Engineer: How does a small binder grip a site where flexible methionines sit beside polar and acidic loop residues? The target is an SRPBCC family protein from Bacteroidota, and the binder is a 68-residue minibinder.

Target sequence: MTIIESKVSINKPVNEVFDFLSDLNNHQQLMPENIYNWSSTKDEAKFTIQNMAKLALKVSSITKNKEIIVKPSEEAPFELELKWTVTEDGEGKTEATYTISADLNMMMKMIVSGPLQKLVDHEANALKTILSTK

Starting binder: SDAADVRRLEIMIRVLIEGKADRRRKVATGEDTGVKADFANNLLVSAQKMLVSHRRELPAAKRRAGMS

Analyst: The structures and binding outcomes here are all computed, not measured. Initially, binder helix 1 lies against target M107, M110 and I111, while helix 2 spans a patch including target M52, P77 and I111. Each design is compared with the template, the best so far.

Engineer: I'm tempted to drop R8->K with N42->L. Would I miss a better binder?

Analyst: No, predicted binding declines. Lysine loses the arginine's contact with target M110. Leucine stays against target M52 but cannot hydrogen-bond to its backbone as asparagine does, and it loses N51. Either mutation could be responsible.

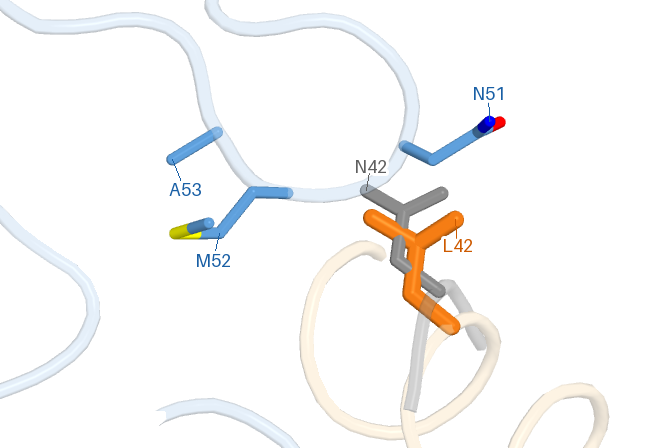
N42->L beside target N51, M52 and A53, with the old side chain gray, the new one orange and target residues blue. The close-ups each come from a single predicted structure, whose polar contacts are dashed; a bond that most other predictions lack is treated as absent in the text.

Engineer: Explain what G19->Q does to binding.

Analyst: It greatly impairs predicted binding. Glycine has no steady contact, whereas glutamine reaches target M107. However, binder M12 loses M107, and binder R8 and L9 lose target M110, suggesting that the added bulk shifts helix 1.

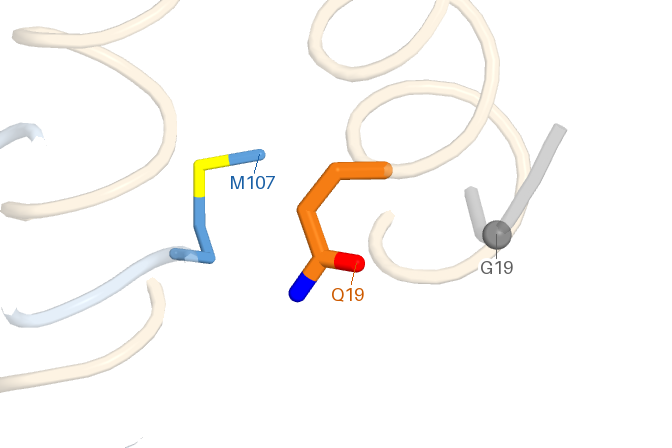
G19->Q near target M107, with the old binder overlaid on the new pose.

Engineer: After K20->Q, does the binder attach better?

Analyst: Yes, it is predicted to, and this becomes the template. Lysine has no stable contact, and glutamine only grazes target M107. Removing the charge may let helix 1 settle differently: binder V15 gains target M106 and M110, and binder L16 gains M110. Binder R8, L9 and M12 lose the same contacts as with G19->Q, so those losses alone cannot explain that design's decline.

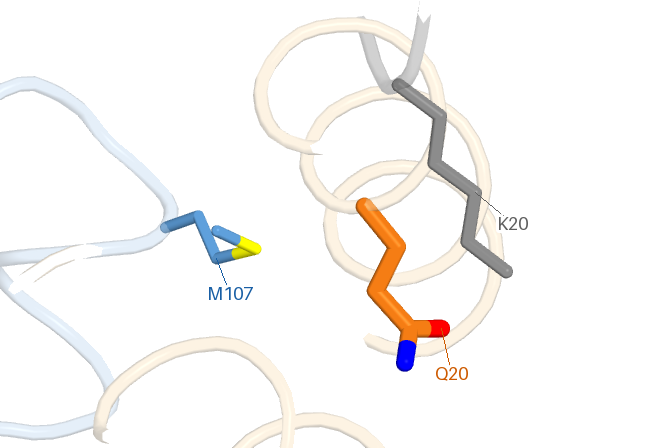
K20->Q near target M107, with the old binder overlaid on the new pose.

Engineer: I'm thinking about S46->L. Worth it?

Analyst: Probably not; binding is predicted to fall sharply. Serine brushes target N51 and I111, while leucine rests against I111, and binder L16 switches from target M107 to I111. The larger side chain may disturb how both helices sit.

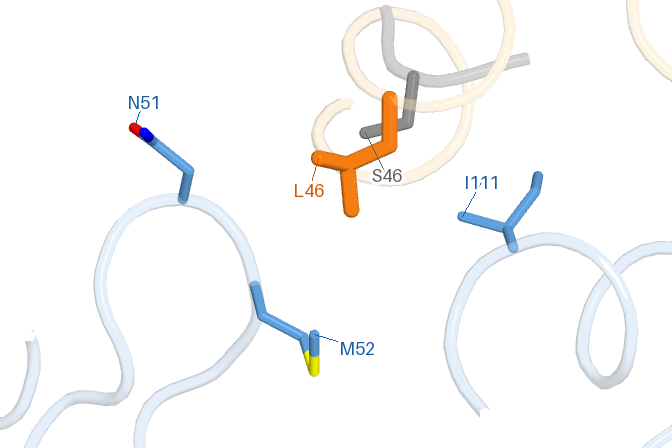
S46->L beside target N51, M52 and I111.

Engineer: Is L43->F a stronger binder than the template?

Analyst: No, it is modelled as far weaker. Leucine contacts target M108 and I111, and phenylalanine adds M107 and V112. Despite touching more, the rigid ring probably fits this space less well.

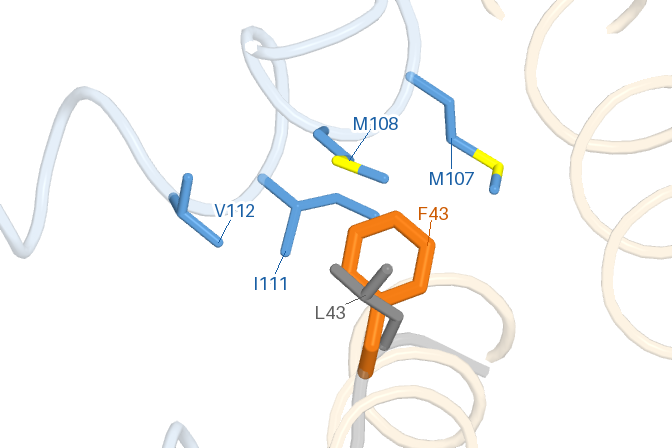
L43->F among target M107, M108, I111 and V112.

Engineer: Would dropping A47->Y mean missing a better binder?

Analyst: No, drop it; computed binding declines steeply. Alanine just reaches target M107 and I111, and with tyrosine the binder has no reliable placement. There may be too little room for the ring.

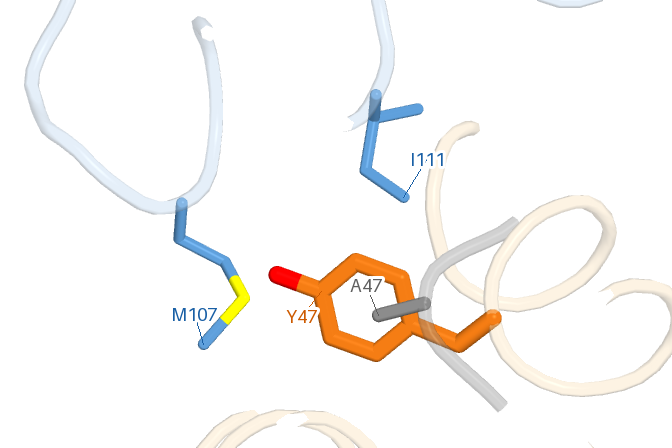
A47->Y beside target M107 and I111.

Engineer: What does M12->S do to binding?

Analyst: It enhances predicted binding and joins the template. Methionine lies against target M110, which serine only skims. The contacts don't explain the gain.

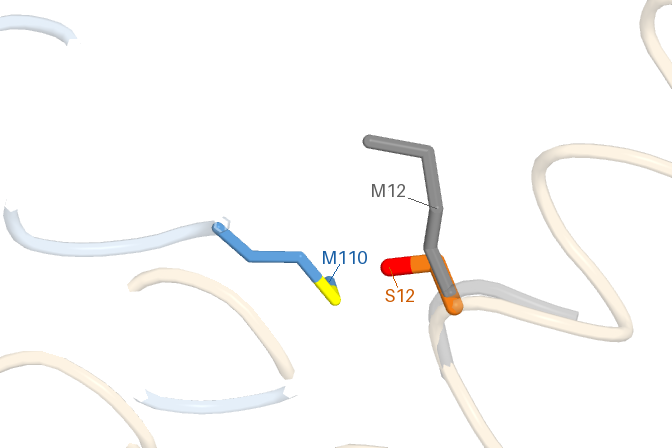
M12->S beside target M110.

Engineer: With S12->I and V15->Y, does it attach better?

Analyst: No, predicted binding is about as before, so the template stays. Isoleucine meets target M107 instead of M110, and tyrosine keeps only M107 from valine's M106, M107 and M110. Binder D5, R8 and L9 pick up M110 as L16 releases it, and binder K36 leaves target E75 and P77. Gains and losses may cancel.

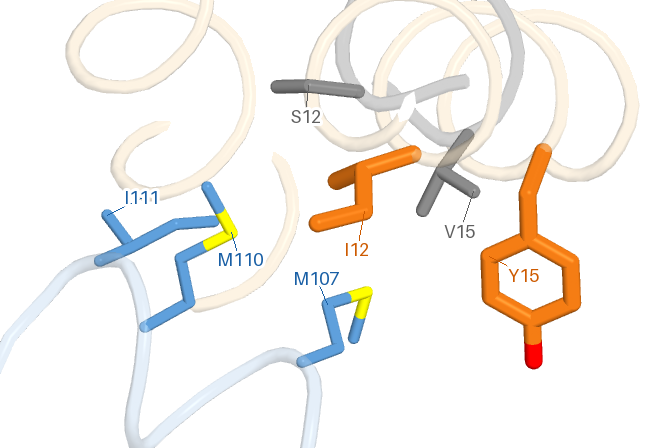
S12->I and V15->Y near target M107, M110 and I111, with the old binder overlaid on the new pose.

Engineer: Is V15->F worth making?

Analyst: Probably not; a large fall in binding is expected. Phenylalanine retains target M106 and M110, but both it and binder L16 lose M107. A compact, branched side chain seems to nestle among these methionines more readily.

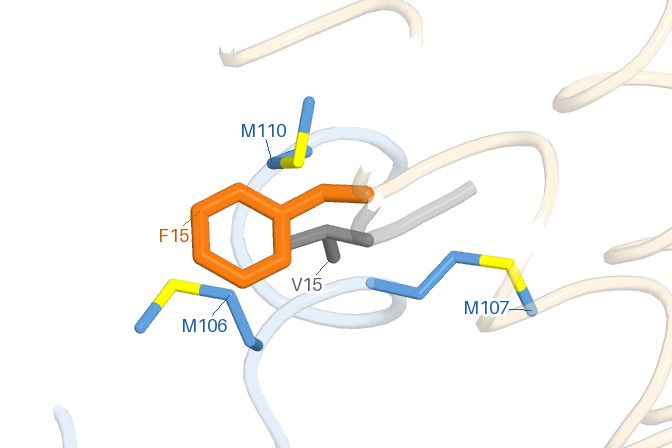
V15->F beside target M106, M107 and M110.

Engineer: Does L43->K bind more strongly than the template?

Analyst: No, it is predicted to be far weaker. Leucine sits against target M107, M108 and I111, while the lysine design cannot be placed with confidence. Burying a charge among nonpolar side chains is probably too costly.

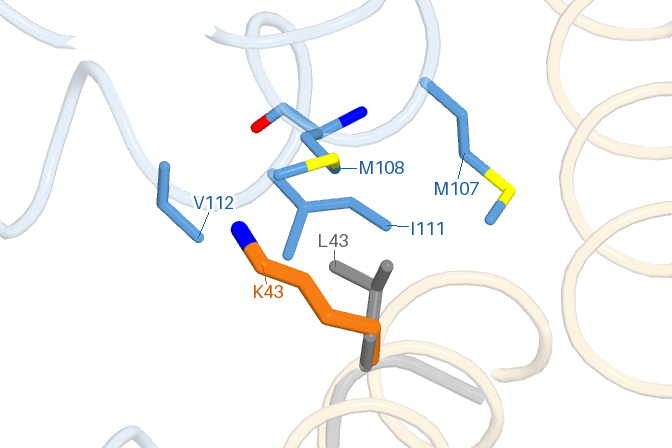
L43->K overlaid on the earlier pose, near target M107, M108, I111 and V112.

Engineer: I'm tempted to drop K36->R with A47->G. Would I lose a better binder?

Analyst: No, modelled binding declines greatly. In the template, lysine lies along target E75 and P77 and alanine grazes M107 and I111; the mutant has no dependable pose. Arginine keeps the charge but changes shape, and glycine can loosen a helix, so either might contribute.

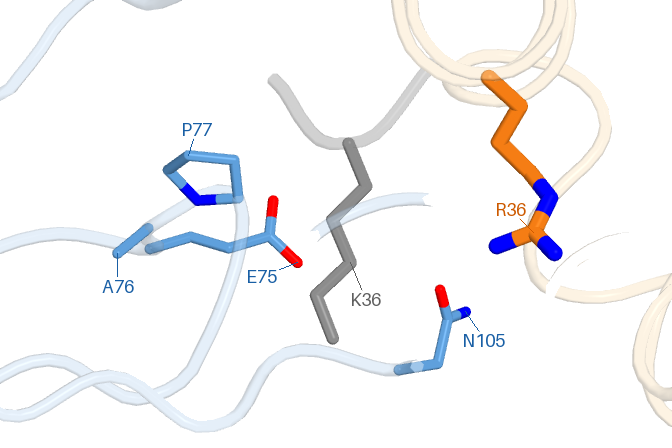
K36->R overlaid on the earlier pose, near target E75, A76, P77 and N105.

Engineer: Explain the effect of F39->I with A47->V.

Analyst: Together they severely impair predicted binding, and the binder's placement becomes uncertain. Binder F39 normally spans target M52, P77, F78, M108 and V112. Isoleucine may underfill that hydrophobic patch, or valine may crowd target M107 and I111, which alanine lightly touches.

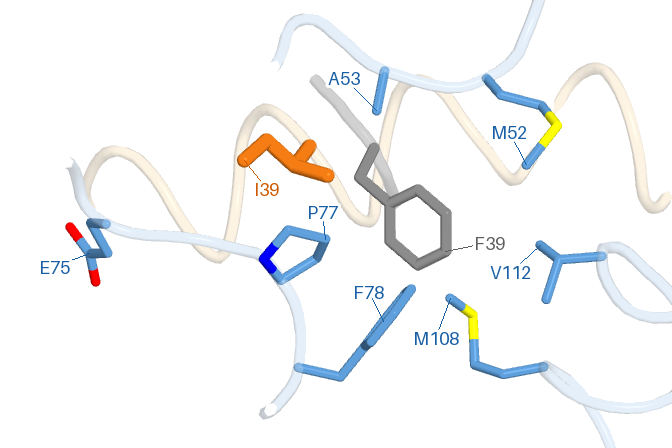
F39->I among target M52, P77, F78, M108 and V112.

Engineer: After S12->E and V15->I, does it attach better?

Analyst: Yes, it is predicted to, and both enter the template. Glutamate rests against target M110 more fully than serine, perhaps through its methylene groups. Isoleucine keeps valine's contacts with target M106, M107 and M110 while offering more nonpolar surface. Binder A47 settles onto M107, and binder K36 loses target P77. Neither mutation can take sole credit.

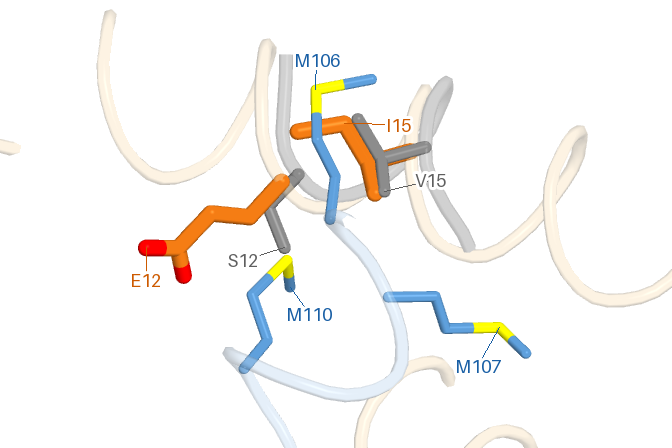
S12->E and V15->I beside target M106, M107 and M110.

Engineer: I'm considering F39->H. Worth it?

Analyst: Probably not; predicted binding drops sharply, and no convincing pose emerges. Histidine is smaller and more polar than phenylalanine, so it likely suits the hydrophobic patch around target M52, F78 and V112 poorly.

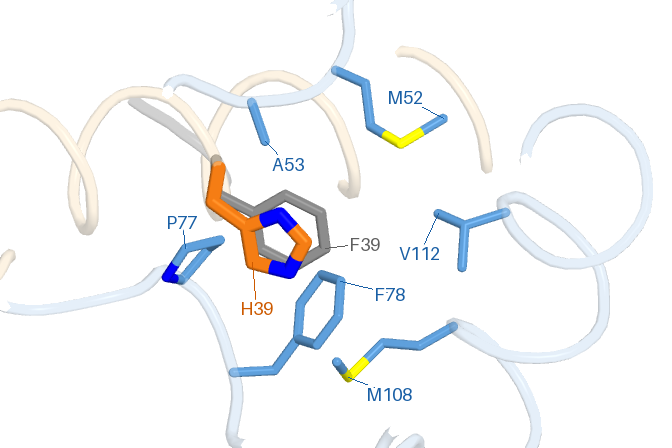
F39->H overlaid on the earlier pose, among target M52, P77, F78, M108 and V112.

Engineer: Is R23->W stronger than the template?

Analyst: No, it is computed to be weaker. Arginine skims target N105, M107 and M108, whereas tryptophan presses against M107, M108 and I111. Binder L43 loses M107 and M108, and binder K36 loses target E75, so the ring may displace useful packing.

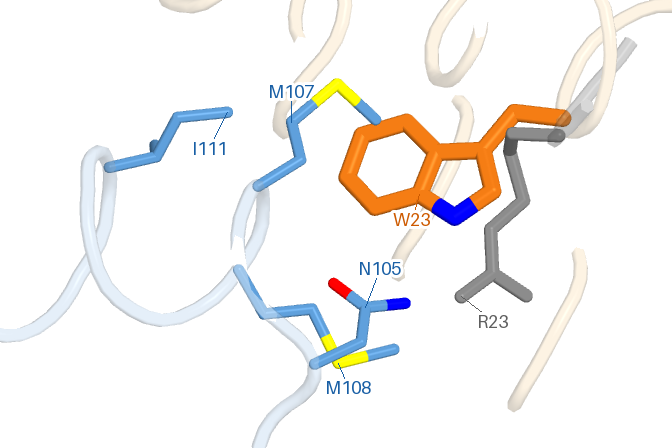
R23->W near target N105, M107, M108 and I111.

Engineer: If I drop R23->M, do I miss a better binder?

Analyst: No, predicted binding is about the same, and arginine stays. Methionine trades arginine's light contacts for packing against target M107. Binder Q20 also gains M107 while binder L43 loses it, apparently an even exchange.

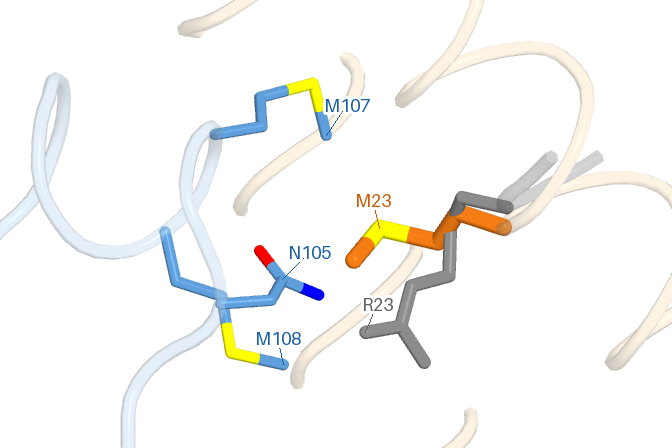
R23->M near target N105, M107 and M108.

Engineer: Which design ranks highest overall?

Analyst: The one carrying M12->E, V15->I and K20->Q, which is predicted to bind far better than the start, with a confidently modelled interface.

Its sequence: SDAADVRRLEIEIRILIEGQADRRRKVATGEDTGVKADFANNLLVSAQKMLVSHRRELPAAKRRAGMS

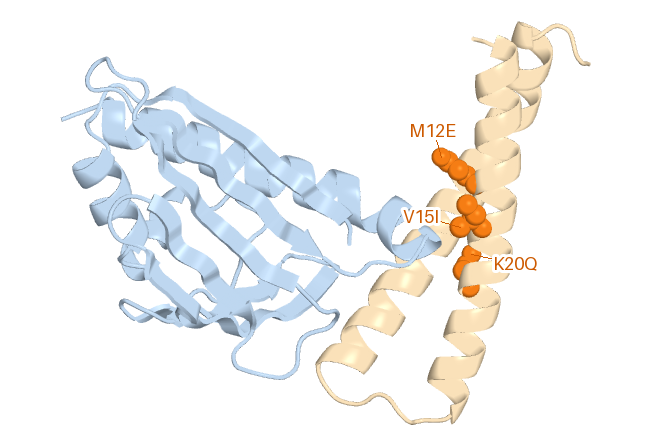
The whole final complex, with the target pale blue, the binder pale orange and side chains that differ from the start as orange spheres.

Engineer: What does this target want from a binder?

Analyst: The predictions favor hydrophobic side chains of well-matched size. On binder helix 2, F39 covers the patch around target F78, while L43 and M50 meet the helix bearing target I111. At the edges, binder N42 hydrogen-bonds to the target M52 backbone, and binder V35 and K36 line the loop from target E75 to P77. On helix 1, aliphatic I15 and L16 meet the target's methionines, with polar E12 and Q20 flanking them.

They also favor keeping binder positions 19, 46 and 47 small, and avoiding phenylalanine at 15, tryptophan at 23, histidine at 39, and phenylalanine or lysine at 43. Extra contact from a bulkier residue does not by itself improve predicted binding.